Reading a minibinder interface on a TfoX N-terminal domain protein

The target is a TfoX N-terminal domain-containing protein from Actinomycetes, possibly just one domain of it. The site is a set of strands and adjoining loops, where methionines and aromatic side chains lie among lysines and arginines.

Target sequence: MTDRDRPGNQASLALLETLAARFSEDPLVESGTMFRSPGMKVGGKIFAFLGGGDRLIVKIPRHRAEAIIAAGEAEPVTMGTRTMKEWVAYPAVPDEPQETEQRWSRAVDEAYAYVKSLGSE

Starting minibinder, 89 residues: MSLGERLAEVFIKHYSPKELREIYQFFKRTYDKNGGKNVKKISDLLIIRISELQEKDEEAEEDLKESYLFDNQDFEQFLQLLEKYLQQQ

The predicted pose of the binder on its target:
Amino acid sequence: MTDRDRPGNQASLALLETLAARFSEDPLVESGTMFRSPGMKVGGKIFAFLGGGDRLIVKIPRHRAEAIIAAGEAEPVTMGTRTMKEWVAYPAVPDEPQETEQRWSRAVDEAYAYVKSLGSE
Amino acid sequence: MSLGERLAEVFIKHYSPKELREIYQFFKRTYDKNGGKNVKKISDLLIIRISELQEKDEEAEEDLKESYLFDNQDFEQFLQLLEKYLQQQ
């Protein structure tokens, strides 16, 4: 496929692919494109995707989302004045690939654990 | 049934008319402001909204969600169907 509709820059796409490979042992994890955004699902549910502006967007519990936004560790995702309660955005840190990897690695691990727990009933 | 129709039905089923109007107005204004093209912010919010609807309704089909934004025609149909529904409320 010569499709050029992947969002974000090539470094961010490559990092997301590297992080996705860490879940290869879990057959419930899938990666692919979601409405033109590369991302990851567990048990059919989205837990992380690369959004606009080179931001990793992840699903975590509301209390965690509120805490890390208040601490300045992640950004809220908004529609006008409305904030998405269980989603946060981690921007890529410009010219800091190790820092970006560390932040996104922790974010995907937390989101994976949360979203997988929602499907394990 | 087209992907645009399917998405509209799911949104109508799960959002009150007031909530749906807020979502529709934001998407429509953003889409129109960008010359009638899908923008990344719309895509991000659609992904989030669909994930939230999946928690409420286990019928969500992953493959339908992925292919759907590649076709602006389906997204425009989605907006038109929401508009028609909301005009009847």

All structures and binding outcomes here are computed, with no experiment behind them. Each mutant is built on the best design so far and compared with it, and substitutions are kept only where stated.

Lys65→Phe + Glu66→Thr changes two residues in binder helix 4 that have no steady target contact. True or false: predicted binding stays about equal to that of the start?

Prediction: True. Phe65 reaches target Met34, Lys41 and Ile46, but the added contact brings the pair no clear benefit.

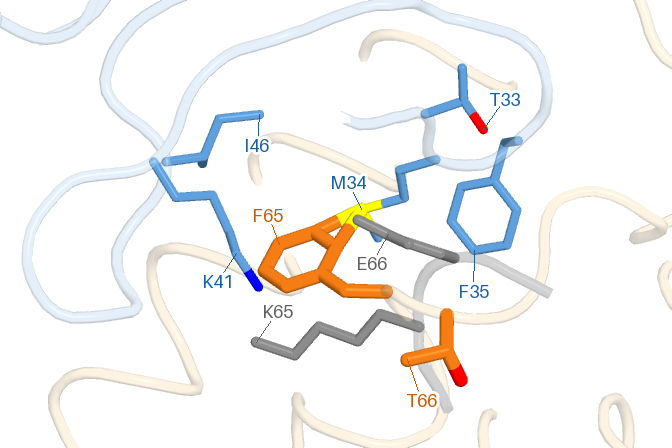
Lys65→Phe + Glu66→Thr, with old side chains in gray, new ones in orange, and target residues including Met34, Lys41 and Ile46 in blue. These views use one predicted model apiece and draw its polar contacts as dashes; the text goes by what most predictions agree on, which may be fewer bonds.

Asp44→Ser + Arg49→Ala alters binder helix 3. Asp44 forms a salt bridge with target Arg55, hydrogen-bonds to the Gly52 backbone and touches Phe49, Gly51 and Ile57. Binder Arg49 rests on target Met84, near the like-charged Arg82. Where should this mutant rank?

Prediction: Far below the start. Ser44 retains only target Phe49, and Ala49 has no steady partner. Losing the aspartate's interactions probably outweighs any relief from charge repulsion, though the two effects are not separated.

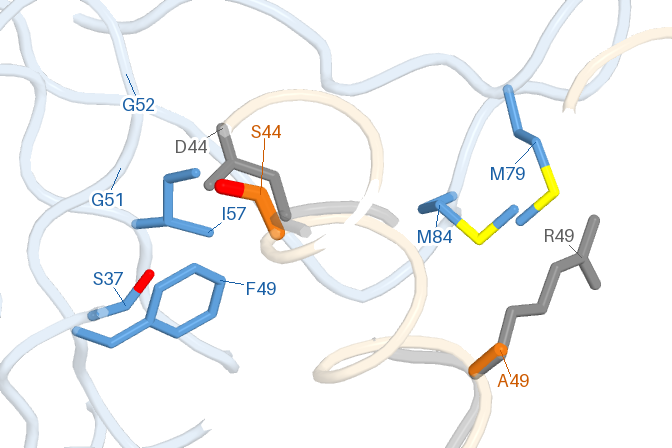
Asp44→Ser + Arg49→Ala beside target Phe49, Gly52, Ile57 and Met84.

Gln54→Met replaces a helix 3 residue that grazes target Gly44 and Lys45. Is that bad news for modelled binding?

Prediction: No, it is neutral. Methionine brushes the same residues, apparently burying too little surface to matter.

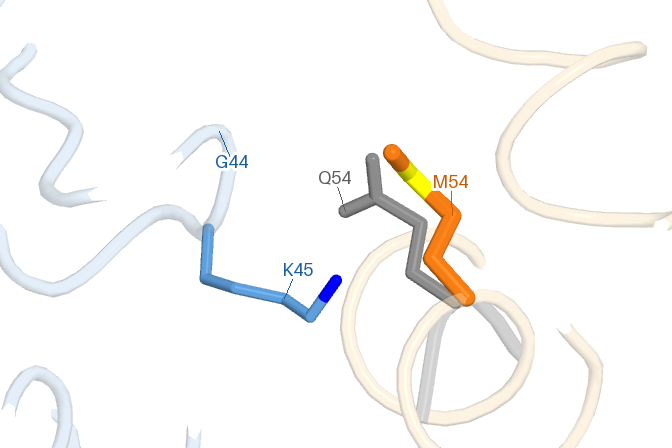
Gln54→Met beside target Gly44 and Lys45.

Glu61→Ser removes a helix 4 charge with no lasting target partner. Does it leave predicted binding intact?

Prediction: Yes, essentially untouched. Binder Glu22 picks up target Met79, but Ser61 stays off the interface, which likely explains the tolerance.

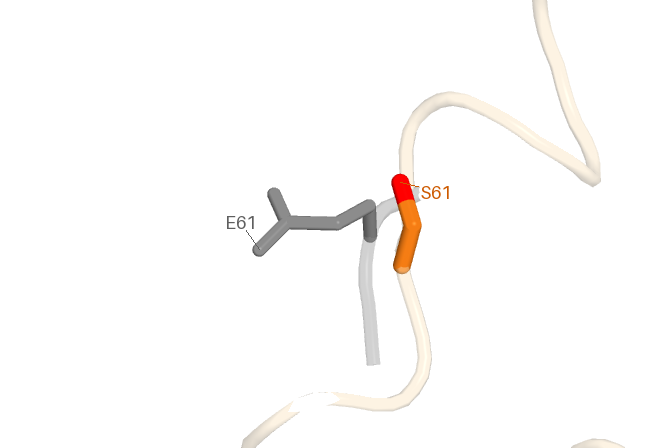
Glu61→Ser, with no target residue near enough to draw.

Glu62→Met + Asp63→Ile makes two acidic helix 4 residues hydrophobic, neither of them in steady contact with the target. True or false: the mutant is expected to bind less tightly?

Prediction: False; it binds far more tightly in the model, and both substitutions are kept. Neither new side chain settles on the target. Instead, binder Leu64 meets target Met34 and Ile46, and binder Ser67 hydrogen-bonds to the backbone of target Phe35. Binder Ser51 leaves target Trp87, while binder Glu55 loses both its salt bridge to target Lys59 and its proximity to the like-charged Glu86. The pair may help indirectly by reseating helix 4.

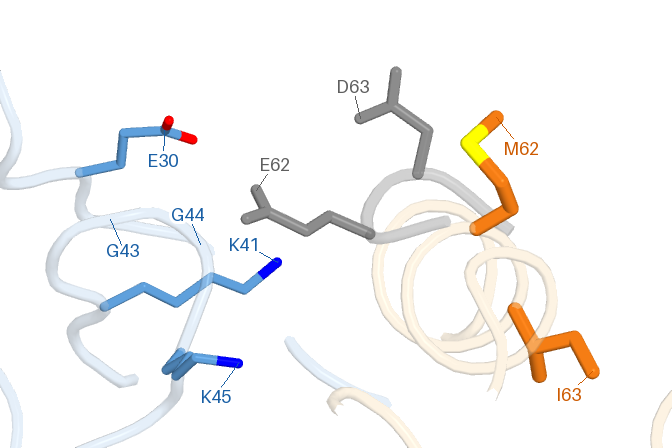
Glu62→Met + Asp63→Ile with target Glu30, Lys41 and Lys45.

Leu45→Asp + Leu46→Asp changes helix 3, where the first leucine lies against target Thr78, Met79 and Met84, and the second against Phe35. Is it true that predicted binding stays about equal?

Prediction: No, it is far worse. The mutant cannot be placed reliably on the target, plausibly because burying two carboxylates against largely nonpolar surfaces is costly.

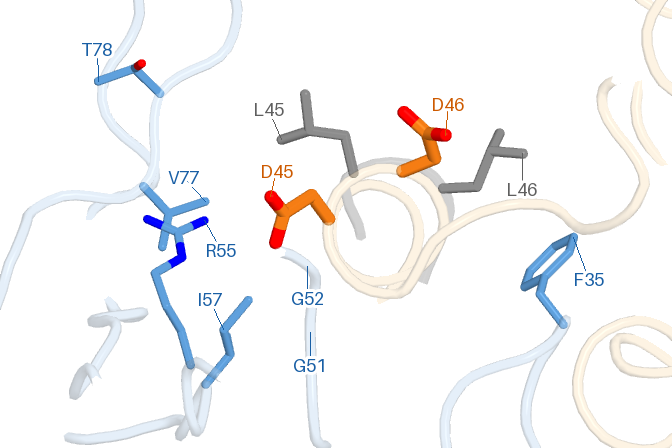
Leu45→Asp + Leu46→Asp laid onto the earlier design's pose, with target Phe35, Val77 and Thr78.

Ile48→Trp + Leu64→Val spans helices 3 and 4. Ile48 nestles among target Phe49, Val77, Met84 and Trp87, while Leu64 covers target Met34 and Ile46. How does the mutant rank?

Prediction: Far below the best design so far. Val64 keeps its partners, but Trp48 holds only Met84 and Trp87, and binder Glu22 loses its salt bridge to target Arg82. The indole may be too bulky here, although valine could share the blame.

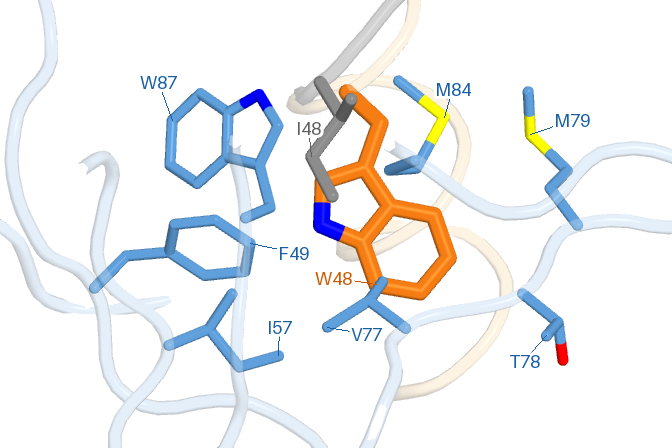
Ile48→Trp among target Phe49, Val77, Met84 and Trp87.

Leu46→Ile + Phe70→Met alters a helix 3 residue and a loop residue that both touch target Phe35. Is this bad news?

Prediction: Yes, computed binding suffers. Both replacements still reach Phe35, but binder Ile50 no longer does. Packing around this ring seems to depend on shape as well as hydrophobicity.

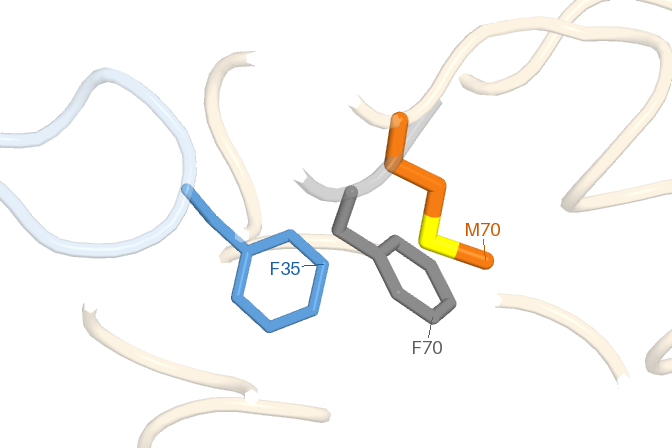
Phe70→Met beside target Phe35.

Arg6→Lys + Phe26→Asn pairs a helix 1 position off the interface with a helix 2 ring lying on target Met79 and Gly80. Does modelled binding survive?

Prediction: Yes, with little change. Lys6 remains off the interface, and Asn26 hydrogen-bonds to the Gly80 backbone. Binder Ser43 gains a bond to the backbone of target Arg36 while binder Glu22 loses its salt bridge, so gains and losses may cancel.

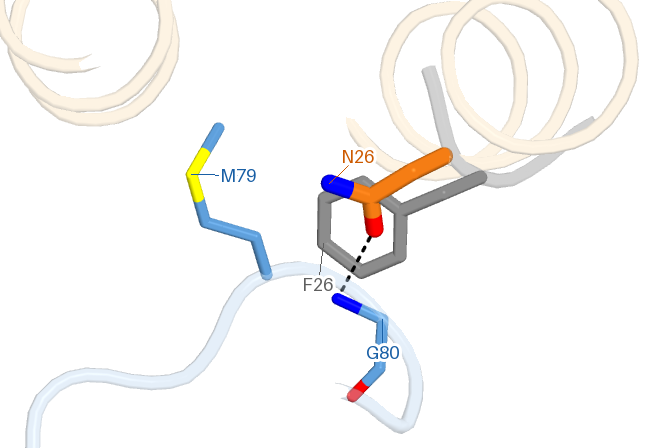
Phe26→Asn beside target Met79 and Gly80.

Leu64→Met + Lys65→Thr changes helix 4, where leucine contacts target Met34 and Ile46 and lysine skims target Lys41. True or false: predicted binding weakens?

Prediction: False; it is roughly equal. Both positions keep their contacts, suggesting that flexible, nonpolar methionine can stand in for leucine.

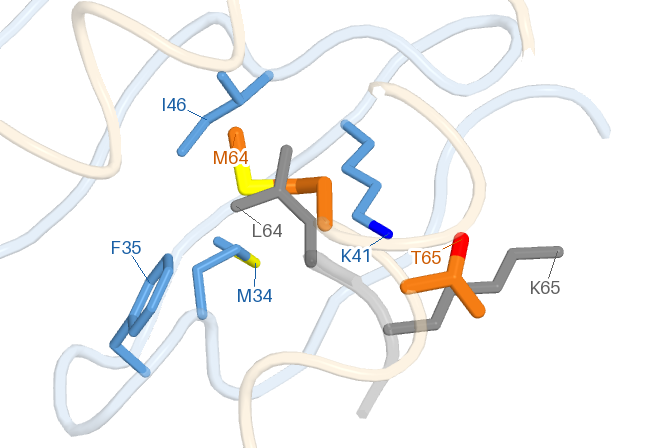
Leu64→Met + Lys65→Thr near target Met34, Lys41 and Ile46.

Ser67→Trp enlarges a helix 4 residue that sits against target Phe35 and hydrogen-bonds to its backbone. Does a claim of about equal predicted binding hold?

Prediction: No, the mutant is far worse. Trp67 touches target Met34 and Phe35 without the hydrogen bond. Binder Leu46 and Ile50 lose Phe35, and binder Leu64 loses Met34, as though the large ring pries its neighbours away.

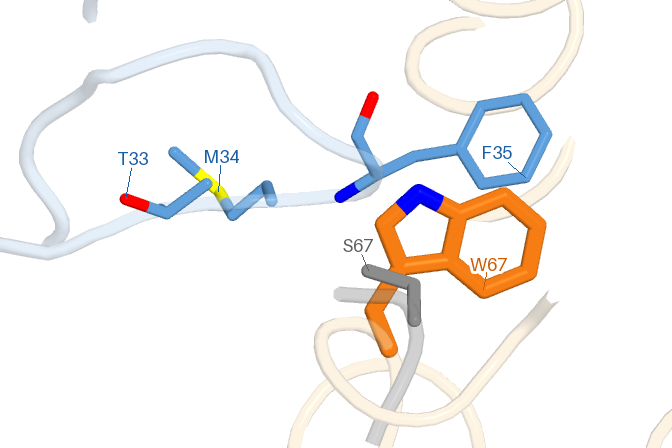
Ser67→Trp beside target Thr33, Met34 and Phe35.

Ser51→Phe puts a ring on helix 3, where serine only brushes target Ile46 and Trp87. Where does this mutant belong?

Prediction: Level with the best design so far. Phe51 reaches target Lys45, Ile46, Lys59, Trp87 and Val115. There is evidently room, but the contacts do not explain why filling it brings no gain.

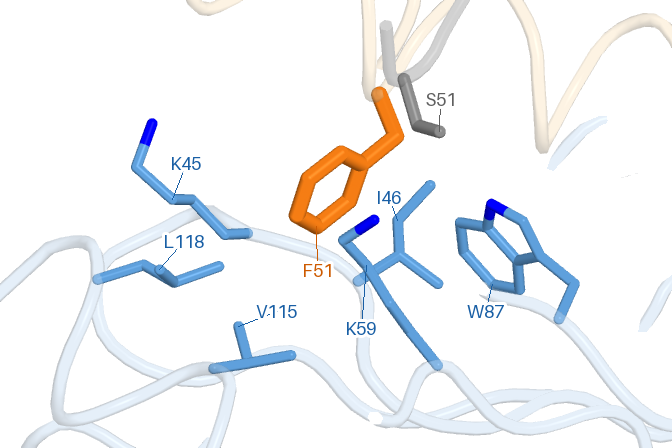
Ser51→Phe among target Lys45, Ile46, Lys59, Trp87 and Val115.

Tyr68→Leu removes a helix 4 ring that leans on target Thr33. Does that spell trouble for computed binding?

Prediction: No, it makes little difference. Leu68 touches target Thr33 and Arg36, although binder Leu64 slips off target Met34. The aromatic ring seems dispensable.

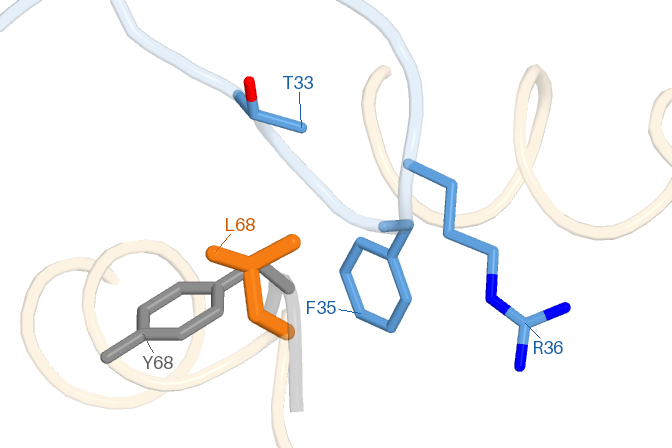
Tyr68→Leu near target Thr33, Phe35 and Arg36.

Asp44→His + Leu64→Gly replaces the helix 3 partner of target Arg55 and Gly52, and the helix 4 partner of target Met34 and Ile46. Is predicted binding preserved?

Prediction: No, it is greatly impaired. His44 touches target Phe49 and Ile57 without the salt bridge or hydrogen bond. Gly64 merely grazes target Lys41, and binder Ser67 loses its hydrogen bond. Lost charge pairing, lost packing and glycine's tendency to loosen helices could all contribute.

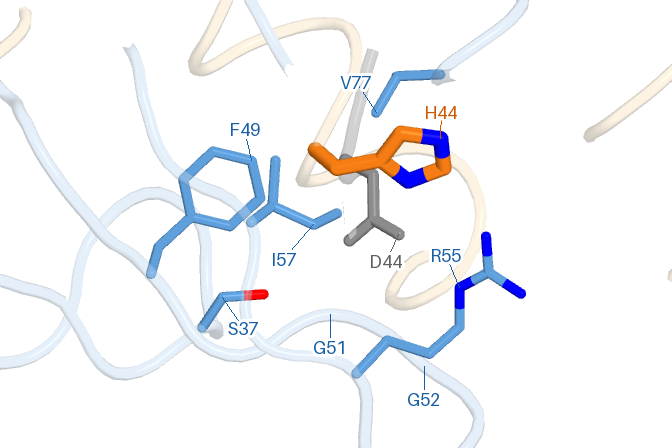
Asp44→His near target Phe49, Gly52, Arg55 and Ile57.

Ile48→Trp + Arg49→Val changes neighbours in helix 3. The isoleucine contacts target Phe49, Val77, Met84 and Trp87, and the arginine lies near target Arg82. True or false: the mutant should bind less tightly in the model?

Prediction: True, by a wide margin. Trp48 gains target Met79 but loses Phe49 and Val77, and binder Val49 makes no steady contact. Both mutants carrying Trp48 fare badly, which points to poor fit without isolating it.

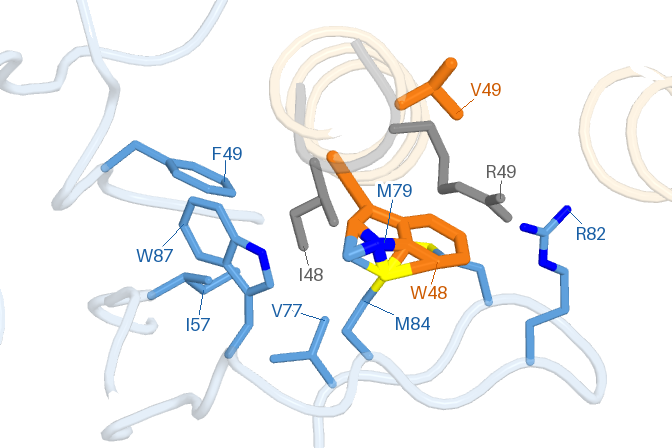
Ile48→Trp + Arg49→Val with target Phe49, Val77, Arg82 and Trp87.

Ser43→Met + Ser67→Trp replaces two serines by target Phe35: one in helix 3 that lightly touches it, and one in helix 4 that bonds to its backbone. Is predicted binding about the same?

Prediction: No, it is far weaker. Met43 still only skims Phe35, Trp67 touches it without the hydrogen bond, and binder Leu46 and Leu64 again lose contacts. Tryptophan is the likely cause, since it does similar harm alone.

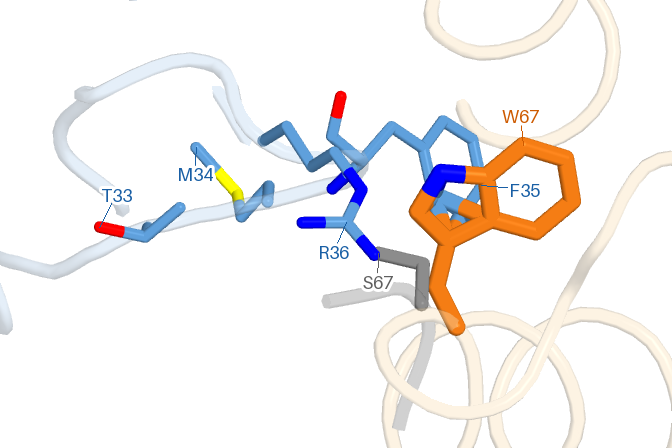
Ser67→Trp with target Thr33, Met34, Phe35 and Arg36.

Asn38→Ile changes a binder loop residue with no stable target contact. How should it rank against the best design so far?

Prediction: Above it, and the substitution is kept. Ile38 lies against target Arg36, plausibly using the nonpolar stretch of that side chain. Binder Ser43 gains a hydrogen bond to the backbone of target Phe35, and binder Ile47 meets target Ile46. These gains seem to outweigh binder Lys41 approaching the like-charged target Arg55.

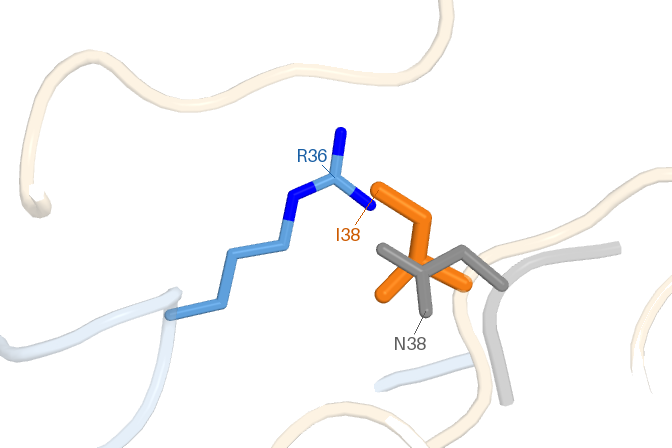
Asn38→Ile beside target Arg36.

The best design overall carries Asn38→Ile + Glu62→Met + Asp63→Ile. Its interface is confidently modelled, and its predicted binding is far better than that of the start.

Final sequence: MSLGERLAEVFIKHYSPKELREIYQFFKRTYDKNGGKIVKKISDLLIIRISELQEKDEEAEMILKESYLFDNQDFEQFLQLLEKYLQQQ

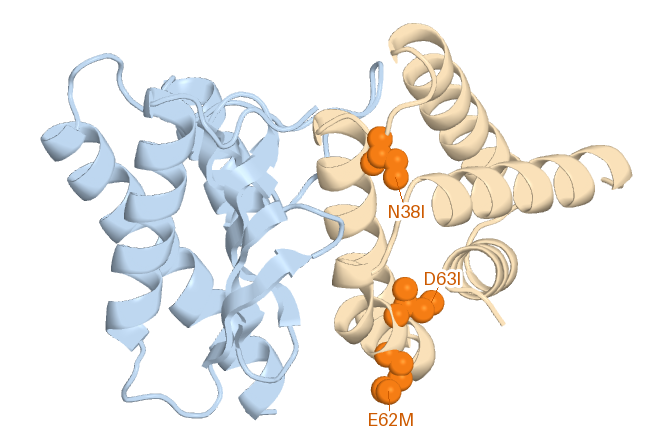
The final complex, with the target in pale blue, the binder in pale orange, and binder Ile38, Met62 and Ile63 as orange spheres.

For this target, the predictions favor a hydrophobic helix 3 with closely fitted side chains: Leu45 on target Met79 and Met84, Ile47 on target Met34, Phe35, Ile46 and Phe49, and Ile48 among target Phe49, Val77, Met84 and Trp87. They also favor an aspartate at binder position 44, paired with target Arg55 and the Gly52 backbone.

Around target Phe35, the preferred binder residues are nonpolar Leu46, Ile50 and Phe70, plus a small hydrogen-bonding Ser67. Leucine or methionine suits position 64, isoleucine helps at 38, and Met62 with Ile63 outperforms the acidic pair. Binder positions 51, 54, 61 and 68 tolerate the replacements tried.

The predictions argue against tryptophan at binder position 67 and, on evidence from paired substitutions only, against tryptophan at 48, acids at 45 and 46, glycine at 64 and the loss of Asp44. Extra contacts alone do not ensure better predicted binding.